Biochemist: The target is a chemotaxis protein from Chitiniphilus, possibly just one domain of it: MDFDHAIMAHAEWRLKFTLAIGRQEQIDVAHVDADDCCTLGVWLKGDAGQLFGKLPAWADCVRLHEQFHHEASKVAATINGGHYYEAENMLLPGSSYCQASNELTGALNQLRDQAGL

The starting binder is a nanobody, numbered sequentially along its chain: DVQLVESGGGLVNPGGSLRLSCAASGRTISYYSMGWFRQAPGKEREFVVAISSKGSTTDAVSLEGRFTISRDNAKNTVYLQINSLRPEDTAVYYCASLFIFFSTGLGNEDYYDYWGQGTLVTVSS

Predicted complex (target, then binder):
């Protein structure tokens, strides 16, 4: 698992939301909500669970990755409803979306450290 | 991470047809929207066609339906069928992928995460 790439890929979602707001695009909310379709989600629930499932950081990553996708799906639904001002506020520093993103990044770094990777 | 490799380019006569391939590796393309773009010498890169993860297609209106995208999940490959080739179709053709996110606007190249190296199509005059 390339942890830096996984962190970057999830961090780039904020840019995609910003583009969707500015260009009034529609988003596939069901797939944004799904935490088992992206490369990180497949790895966390597959090989990582078998190799690192006893590490506290692994359990944190699974929970926080699911939480991130849940927060992202709320932003996506707000955008699809045409509530662009509200969606912008949901992406501001201090929002539950930004908190979920930061916590996931922290947990991924902890898993890398605990797994010796 | 998706790696994309285009193939099938070459020299063709006007009025002919050509099928380009884009082989994907690293992940199944079933969770990706796929697009074809092209860049003629001295011009900006332009959108050709896209196919969503659910199979819906969108094409550039200026290309008059001569370009058809399809996917073959068993081979993890996307195709571009080009019909009625014209000299102005001479370009480097790029395959690109986007992890499923946007359901509209798939002609915007800045949405796409992974790009192939391109394959050259030359239509003789």
């Amino acid at each position: 698992m390339d942890f830096d790439h996984a962190i970057m890929a999830h961090a780039e979602w904020r840019l995609k939301f910003t583009l969707a707001i500015g260009r009034q695009e529609q988003i596939d909310v069901a797939h944004v909500d799904a935490d088992d379709c992206c490369t990180l989600g497949v790895w966390l629930k597959g090989d990582a669970g078998q190799l690192f499932g006893k590490l506290p950081a692994w359990a944190d990553c699974v929970r926080l990755h699911e939480q991130f996708h849940h927060e992202a799906s709320k932003v996506a639904a707000t955008i699809n409803g045409g509530h662009y001002y509200e969606a912008e506020n949901m992406l501001l520093p201090g929002s539950s979306y930004c908190q979920a993103s930061n916590e996931l990044t922290g947990a991924l770094n902890q898993l890398r450290d605990q797994a010796g990777l | 991470d998706v790696q994309l490799v285009e193939s099938g380019g070459g020299l063709v006569n006007p009025g002919g047809s050509l099928r380009l391939s884009c082989a994907a590796s690293g992940r199944t393309i079933s969770y990706y929207s796929m697009g074809w773009f092209r860049q003629a010498p001295g011009k900006e890169r332009e959108f050709v066609v896209a196919i969503s993860s659910k199979g819906s297609t969108t094409d550039a209106v200026s290309l008059e339906g001569r370009f058809t995208i399809s996917r073959d999940n068993a081979k993890n490959t996307v195709y571009l069928q080009i019909n009625s080739l014209r000299p102005e179709d001479t370009a480097v053709y790029y395959c690109a992928s986007l992890f499923i996110f946007f359901s509209t606007g798939l002609g915007n190249e800045d949405y796409y995460d992974y790009w192939g190296q391109g394959t050259l199509v030359t239509v003789s005059s």

Structural biologist: Every structure and effect we discuss comes from a computed prediction, not a measurement.

Biochemist: Do R27H in the binder's CDR1 and F101W in its CDR3 together raise predicted binding?

Structural biologist: They don't; they lower it. Arg27 rests against the target's Thr39, which histidine hardly reaches. Phe101 nestles among the target's Trp13, Lys16, Phe17, Ile27 and Val32. Tryptophan keeps the backbone hydrogen bond to target Asp28 but, of that group, touches only Lys16 and Phe17. The larger ring may fit poorly, though either change could be responsible. The starting design remains the parent.

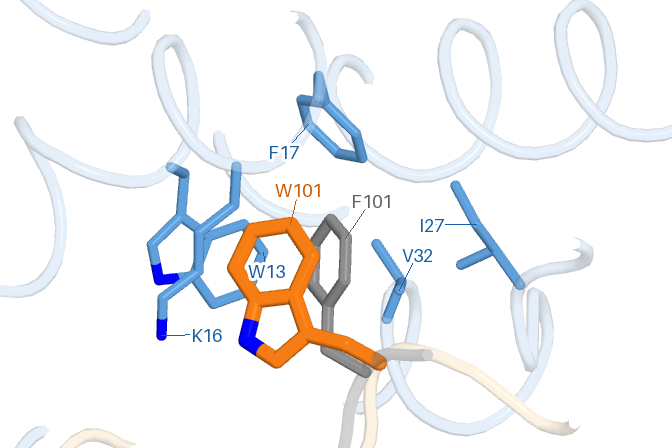
F101W beside target Trp13, Lys16, Phe17, Ile27 and Val32, with the old side chain gray, the new one orange and target residues blue. In every panel, a dashed line is a polar contact in that particular model; some don't hold up in repeat predictions, and the text doesn't count them.

Biochemist: Do F101P and S103N, both in CDR3, leave predicted binding unchanged?

Structural biologist: No, it falls sharply, and no reliable pose emerges. In the parent, Phe101 and Ser103 make backbone hydrogen bonds to the target's loop at Asp28 and Gln26, respectively. Proline lacks both an aromatic ring and an amide hydrogen, so it is a plausible culprit, but I can't separate it from the asparagine.

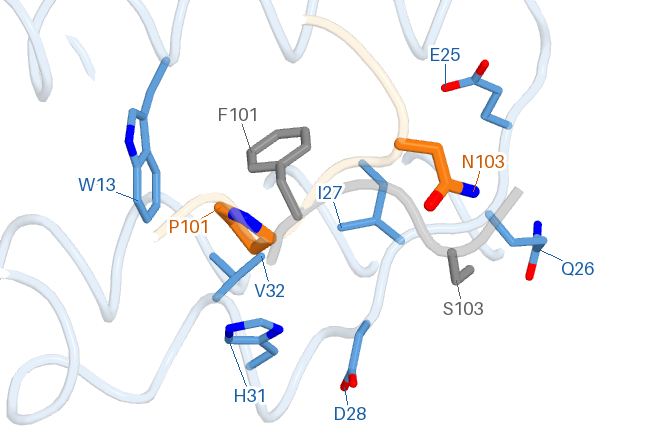
F101P and S103N near target Trp13, Val32 and the loop from Glu25 to Asp28.

Biochemist: How would you classify F101W alone: enhancing, neutral or detrimental?

Structural biologist: Strongly detrimental in the prediction. The complex becomes uncertain, supporting the idea that tryptophan is a poor substitute in Phe101's hydrophobic niche. The contacts don't explain why the loss is smaller alongside R27H.

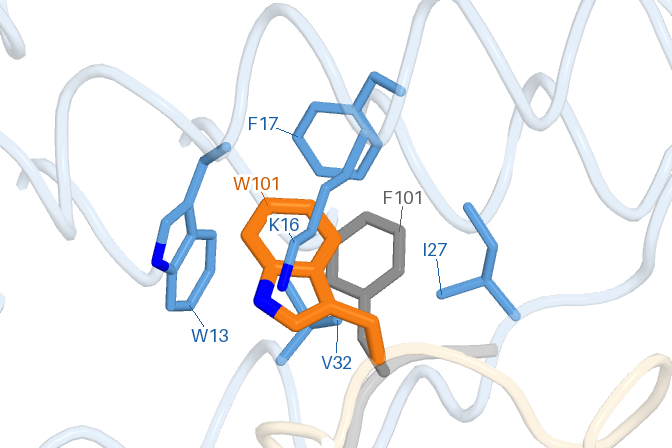
F101W with target Trp13, Lys16, Phe17, Ile27 and Val32.

Biochemist: Would T104S, in CDR3, disrupt binding?

Structural biologist: Yes, predicted binding is badly disrupted, with no dependable pose. Thr104 hydrogen-bonds to the target's Glu25 and to the backbone of Gln26, and also leans against Gln26. Serine retains the hydroxyl, so the missing methyl may matter for packing or for orienting that group.

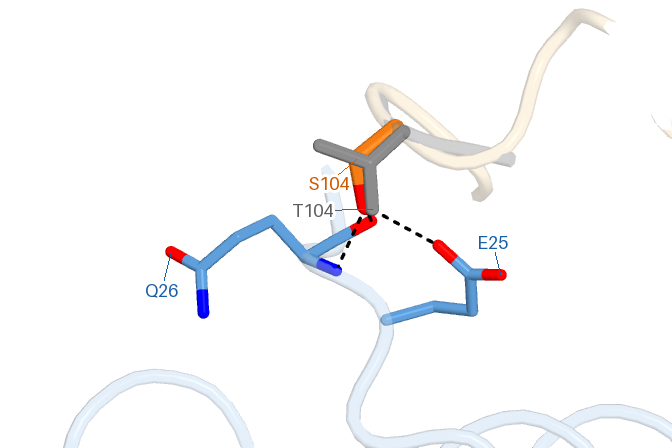
T104S next to target Glu25 and Gln26.

Biochemist: Do R27S and T104V raise predicted binding?

Structural biologist: They don't; they lower it greatly and leave the placement unresolved. Serine shortens the side chain that meets target Thr39, while valine keeps threonine's shape without its hydroxyl. With the previous step, this suggests position 104 needs both methyl and hydroxyl, although R27S clouds the comparison.

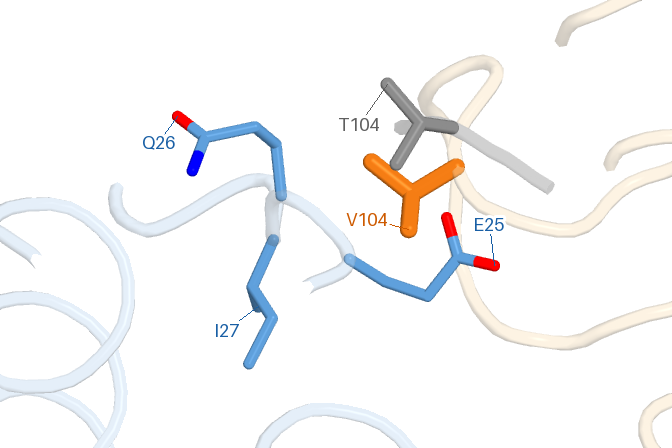
T104V, overlaid on the parent's pose, near target Glu25, Gln26 and Ile27.

Biochemist: Does L98F, in CDR3, leave predicted binding unchanged?

Structural biologist: No, it drops steeply, without a trustworthy pose. Leu98 only grazes the target's Lys16, so its contacts explain little. Perhaps the bulkier ring disturbs the shape of CDR3.

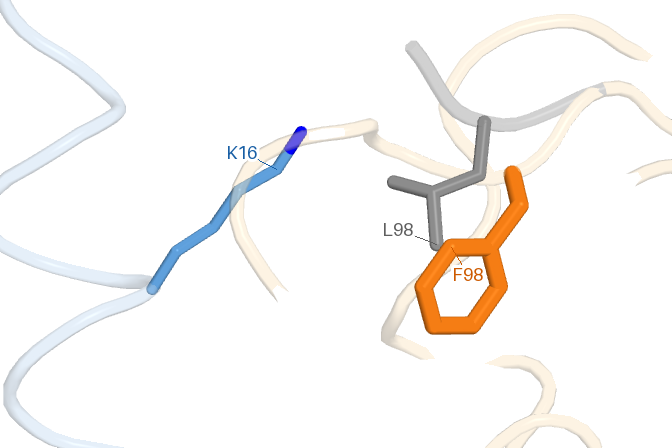
L98F, overlaid on the parent's pose, with target Lys16.

Biochemist: Are R27E and F101E together enhancing, neutral or detrimental?

Structural biologist: Enhancing, by prediction, and this becomes the parent. Glu27 still lies against the target's Thr39. Glu101 gives up phenylalanine's hydrophobic niche and merely brushes target Gln26, Ile27 and Asp28. The binder shifts, bringing its Asp1 and Val2 against target Asp2 and Thr39, while its Ile100 leaves Asp28 and His31. These contacts offer no clear reason for the gain, and neither change can take sole credit.

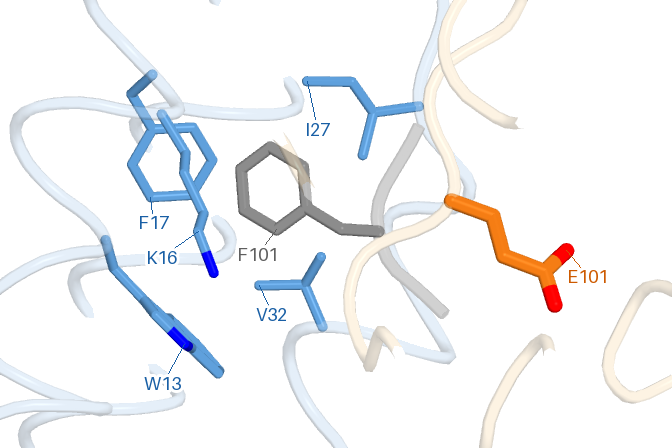
F101E with target Trp13, Lys16, Phe17, Ile27 and Val32.

Biochemist: Would E101I disrupt binding of this new parent?

Structural biologist: Yes, severely, according to the model. That happens even though isoleucine bonds to the target's Asp28 backbone and packs against Asp28 and His31. The pose moves and the binder's N-terminal contacts disappear. Glutamate may favor a better overall placement, which extra local contacts can't replace.

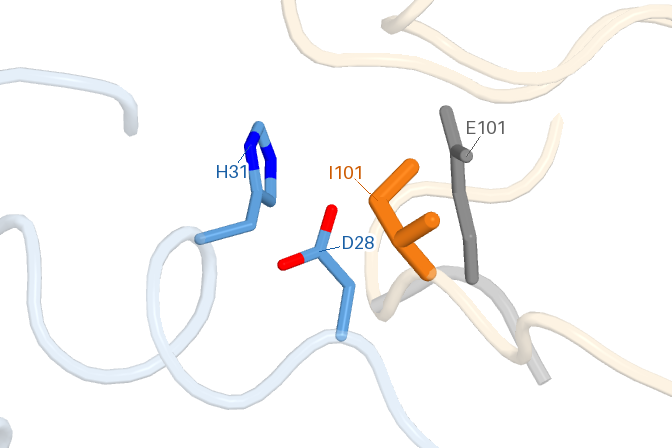
E101I beside target Asp28 and His31.

Biochemist: Does Y31H in CDR1, combined with E101F, raise predicted binding?

Structural biologist: It doesn't; it lowers it. The binder's new histidine still touches target His31 and Cys37 but lacks Tyr31's backbone hydrogen bond to His31. Phe101 recovers its original niche, and again the pose shifts and the N-terminal contacts go. Either change could carry the cost, so the parent keeps both glutamates.

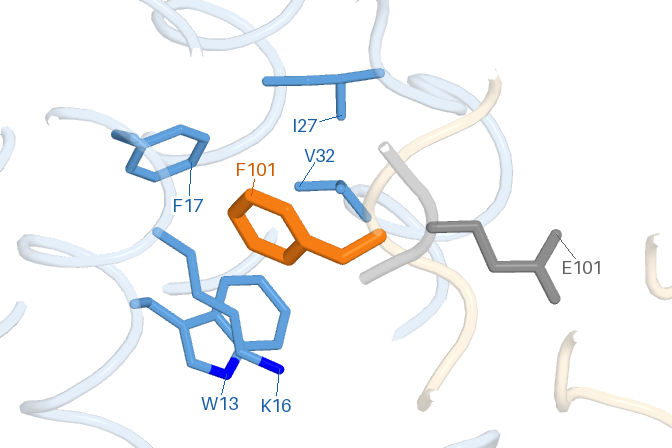
E101F among target Trp13, Lys16, Phe17, Ile27 and Val32.

Biochemist: Does Y114R, at the end of CDR3, leave predicted binding unchanged?

Structural biologist: No, it goes up. Tyr114 simply packs against His5 on a target helix, whereas arginine both packs and hydrogen-bonds there. Its long, flexible side chain probably places a donor where tyrosine can't. The packing by the binder's Asp1 and Val2 is lost, so that is apparently dispensable. Arg114 joins the parent.

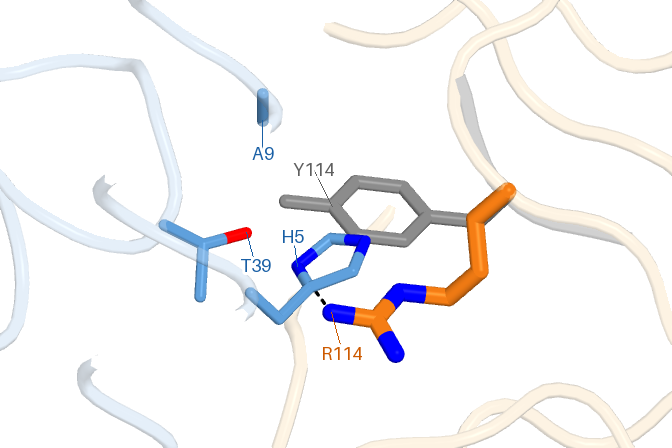
Y114R with target His5, Ala9 and Thr39.

Biochemist: How do you classify E27N with Y31I, both in CDR1?

Structural biologist: Detrimental to predicted affinity. Asn27 adds a hydrogen bond to the target's Thr39, but Ile31 scarcely reaches target His31 and Cys37, which tyrosine engages. The binder's neighboring Tyr32 also loses its hold on Cys38 and the Thr39 backbone. Removing the ring may loosen this patch, though the two effects aren't separable.

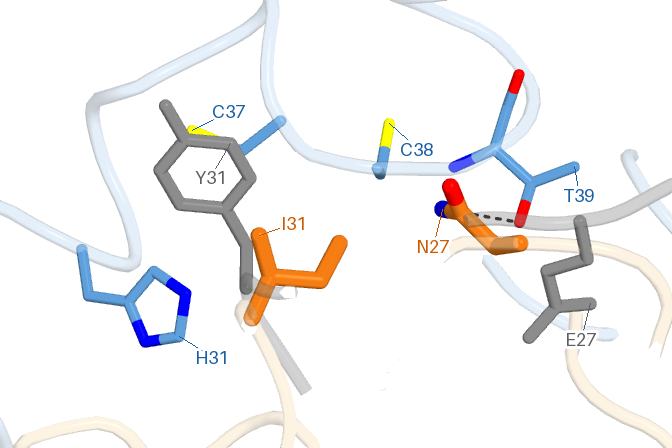
Y31I and E27N near target His31, Cys37, Cys38 and Thr39.

Biochemist: Would Y112H, in CDR3, disrupt binding?

Structural biologist: Yes, the predicted loss is large, and the model finds no convincing pose. Tyr112 makes only glancing contact with target Lys16. It may support the binder's own loop, but the interface contacts don't settle that.

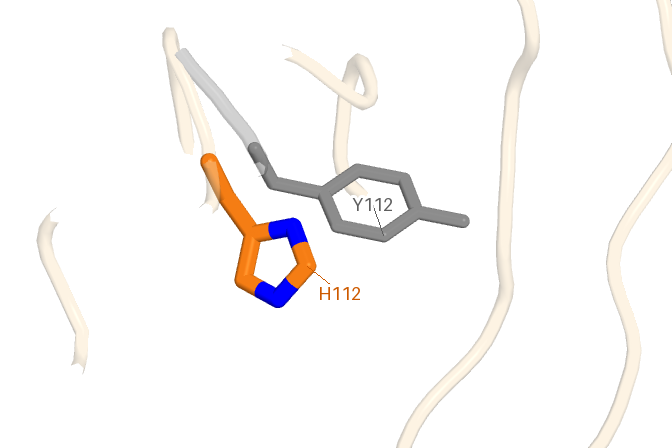
Y112H overlaid on the parent's pose, with no target residue close enough to be drawn.

Biochemist: Does E101Y raise predicted binding?

Structural biologist: It doesn't; it lowers it drastically, and the pose becomes unreliable. Glu101 has only a light touch on the target's loop from Gln26 to Asp28, yet this ring is no replacement. As with isoleucine, I suspect an effect on how CDR3 settles.

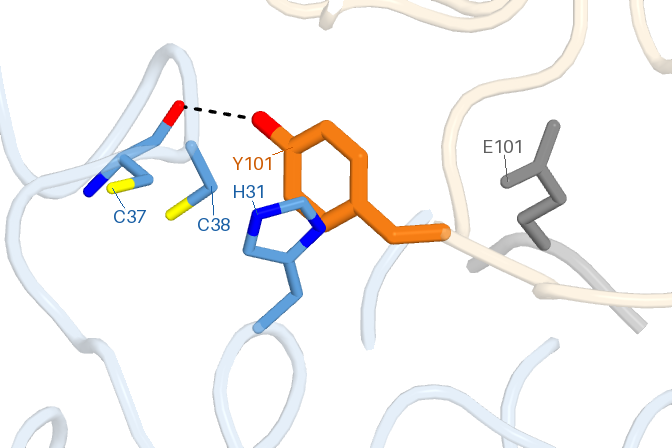
E101Y with target His31, Cys37 and Cys38.

Biochemist: Does S103R leave predicted binding unchanged?

Structural biologist: No, it rises, and Arg103 is carried forward. Ser103 hydrogen-bonds to the target's Glu25 and Gln26. Arginine keeps just the backbone pairing with Gln26, but lies along Gln26, Ile27 and Asp28. The binder's Glu101 also gains a backbone bond to Asp28. Broader coverage probably helps, and positive charge may suit this acidic loop, although no salt bridge to Arg103 appears.

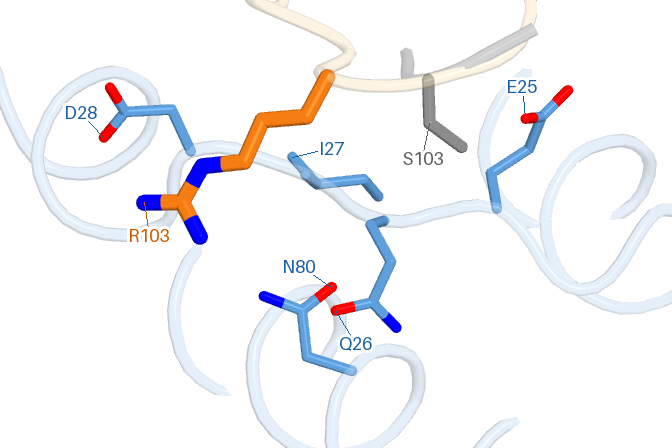
S103R with target Glu25, Gln26, Ile27, Asp28 and Asn80.

Biochemist: Is E101D enhancing, neutral or detrimental?

Structural biologist: Highly detrimental, as modelled. Both acids bond to the target's Asp28 backbone and sit near its negative charge, but the shorter aspartate no longer reaches target His31. Packing also disappears between binder Arg103 and target Ile27, Thr104 and Gln26, and Tyr31 and Ala34. Charge alone seems insufficient; glutamate's length appears to matter too.

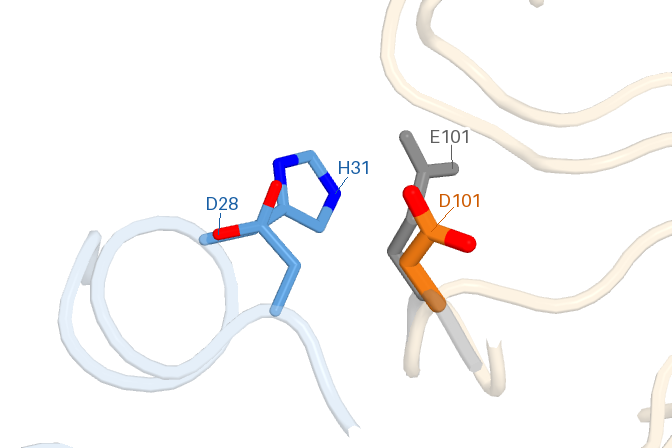
E101D beside target Asp28 and His31.

Biochemist: Which design comes out best overall?

Structural biologist: The one carrying R27E, F101E, S103R and Y114R. Its predicted binding is far better than the starting design's, and the modelled interface is confident. Its sequence is: DVQLVESGGGLVNPGGSLRLSCAASGETISYYSMGWFRQAPGKEREFVVAISSKGSTTDAVSLEGRFTISRDNAKNTVYLQINSLRPEDTAVYYCASLFIEFRTGLGNEDYYDRWGQGTLVTVSS

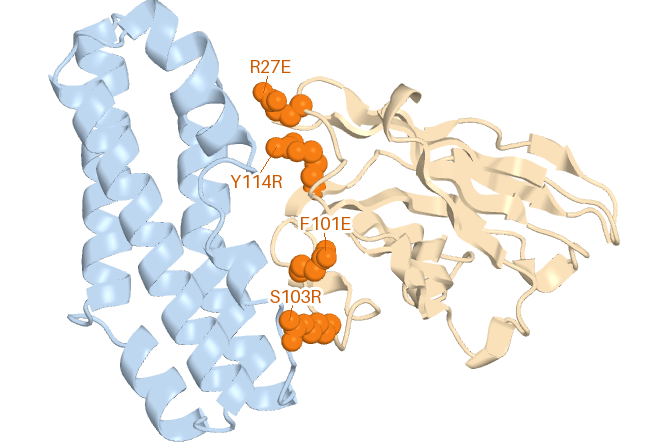
The final complex, with the target pale blue, the binder pale orange and side chains that differ from the start shown as orange spheres.

Biochemist: So what does this target want from a binder?

Structural biologist: The predictions favor a CDR3 that pairs backbone to backbone with the target's Glu25 to Asp28 loop. There they prefer glutamate at binder position 101, a long arginine at 103 and threonine at 104. Hydrophobic Phe99, Ile100 and Phe102 cover the target's Trp13, Phe17, Ala20 and Ile27, although no step changes them.

Around that core, the binder's Lys54, Asp110 and Asp113 form salt bridges with target Asp28, Arg23 and Lys16, respectively, and its Tyr111 packs and hydrogen-bonds around Arg23 and Glu25. Arginine at 114 is favored as a hydrogen-bonding partner for target His5. In CDR1, Tyr31 and Tyr32 hold the target's stretch from His31 to Thr39, with Glu27 alongside, its individual contribution unresolved.

The predictions argue against swapping Glu101 for a shorter acid, isoleucine or tyrosine, and against trimming Thr104 to serine. They also warn against phenylalanine at 98 and histidine at 112, even though the residues these replace hardly meet the target.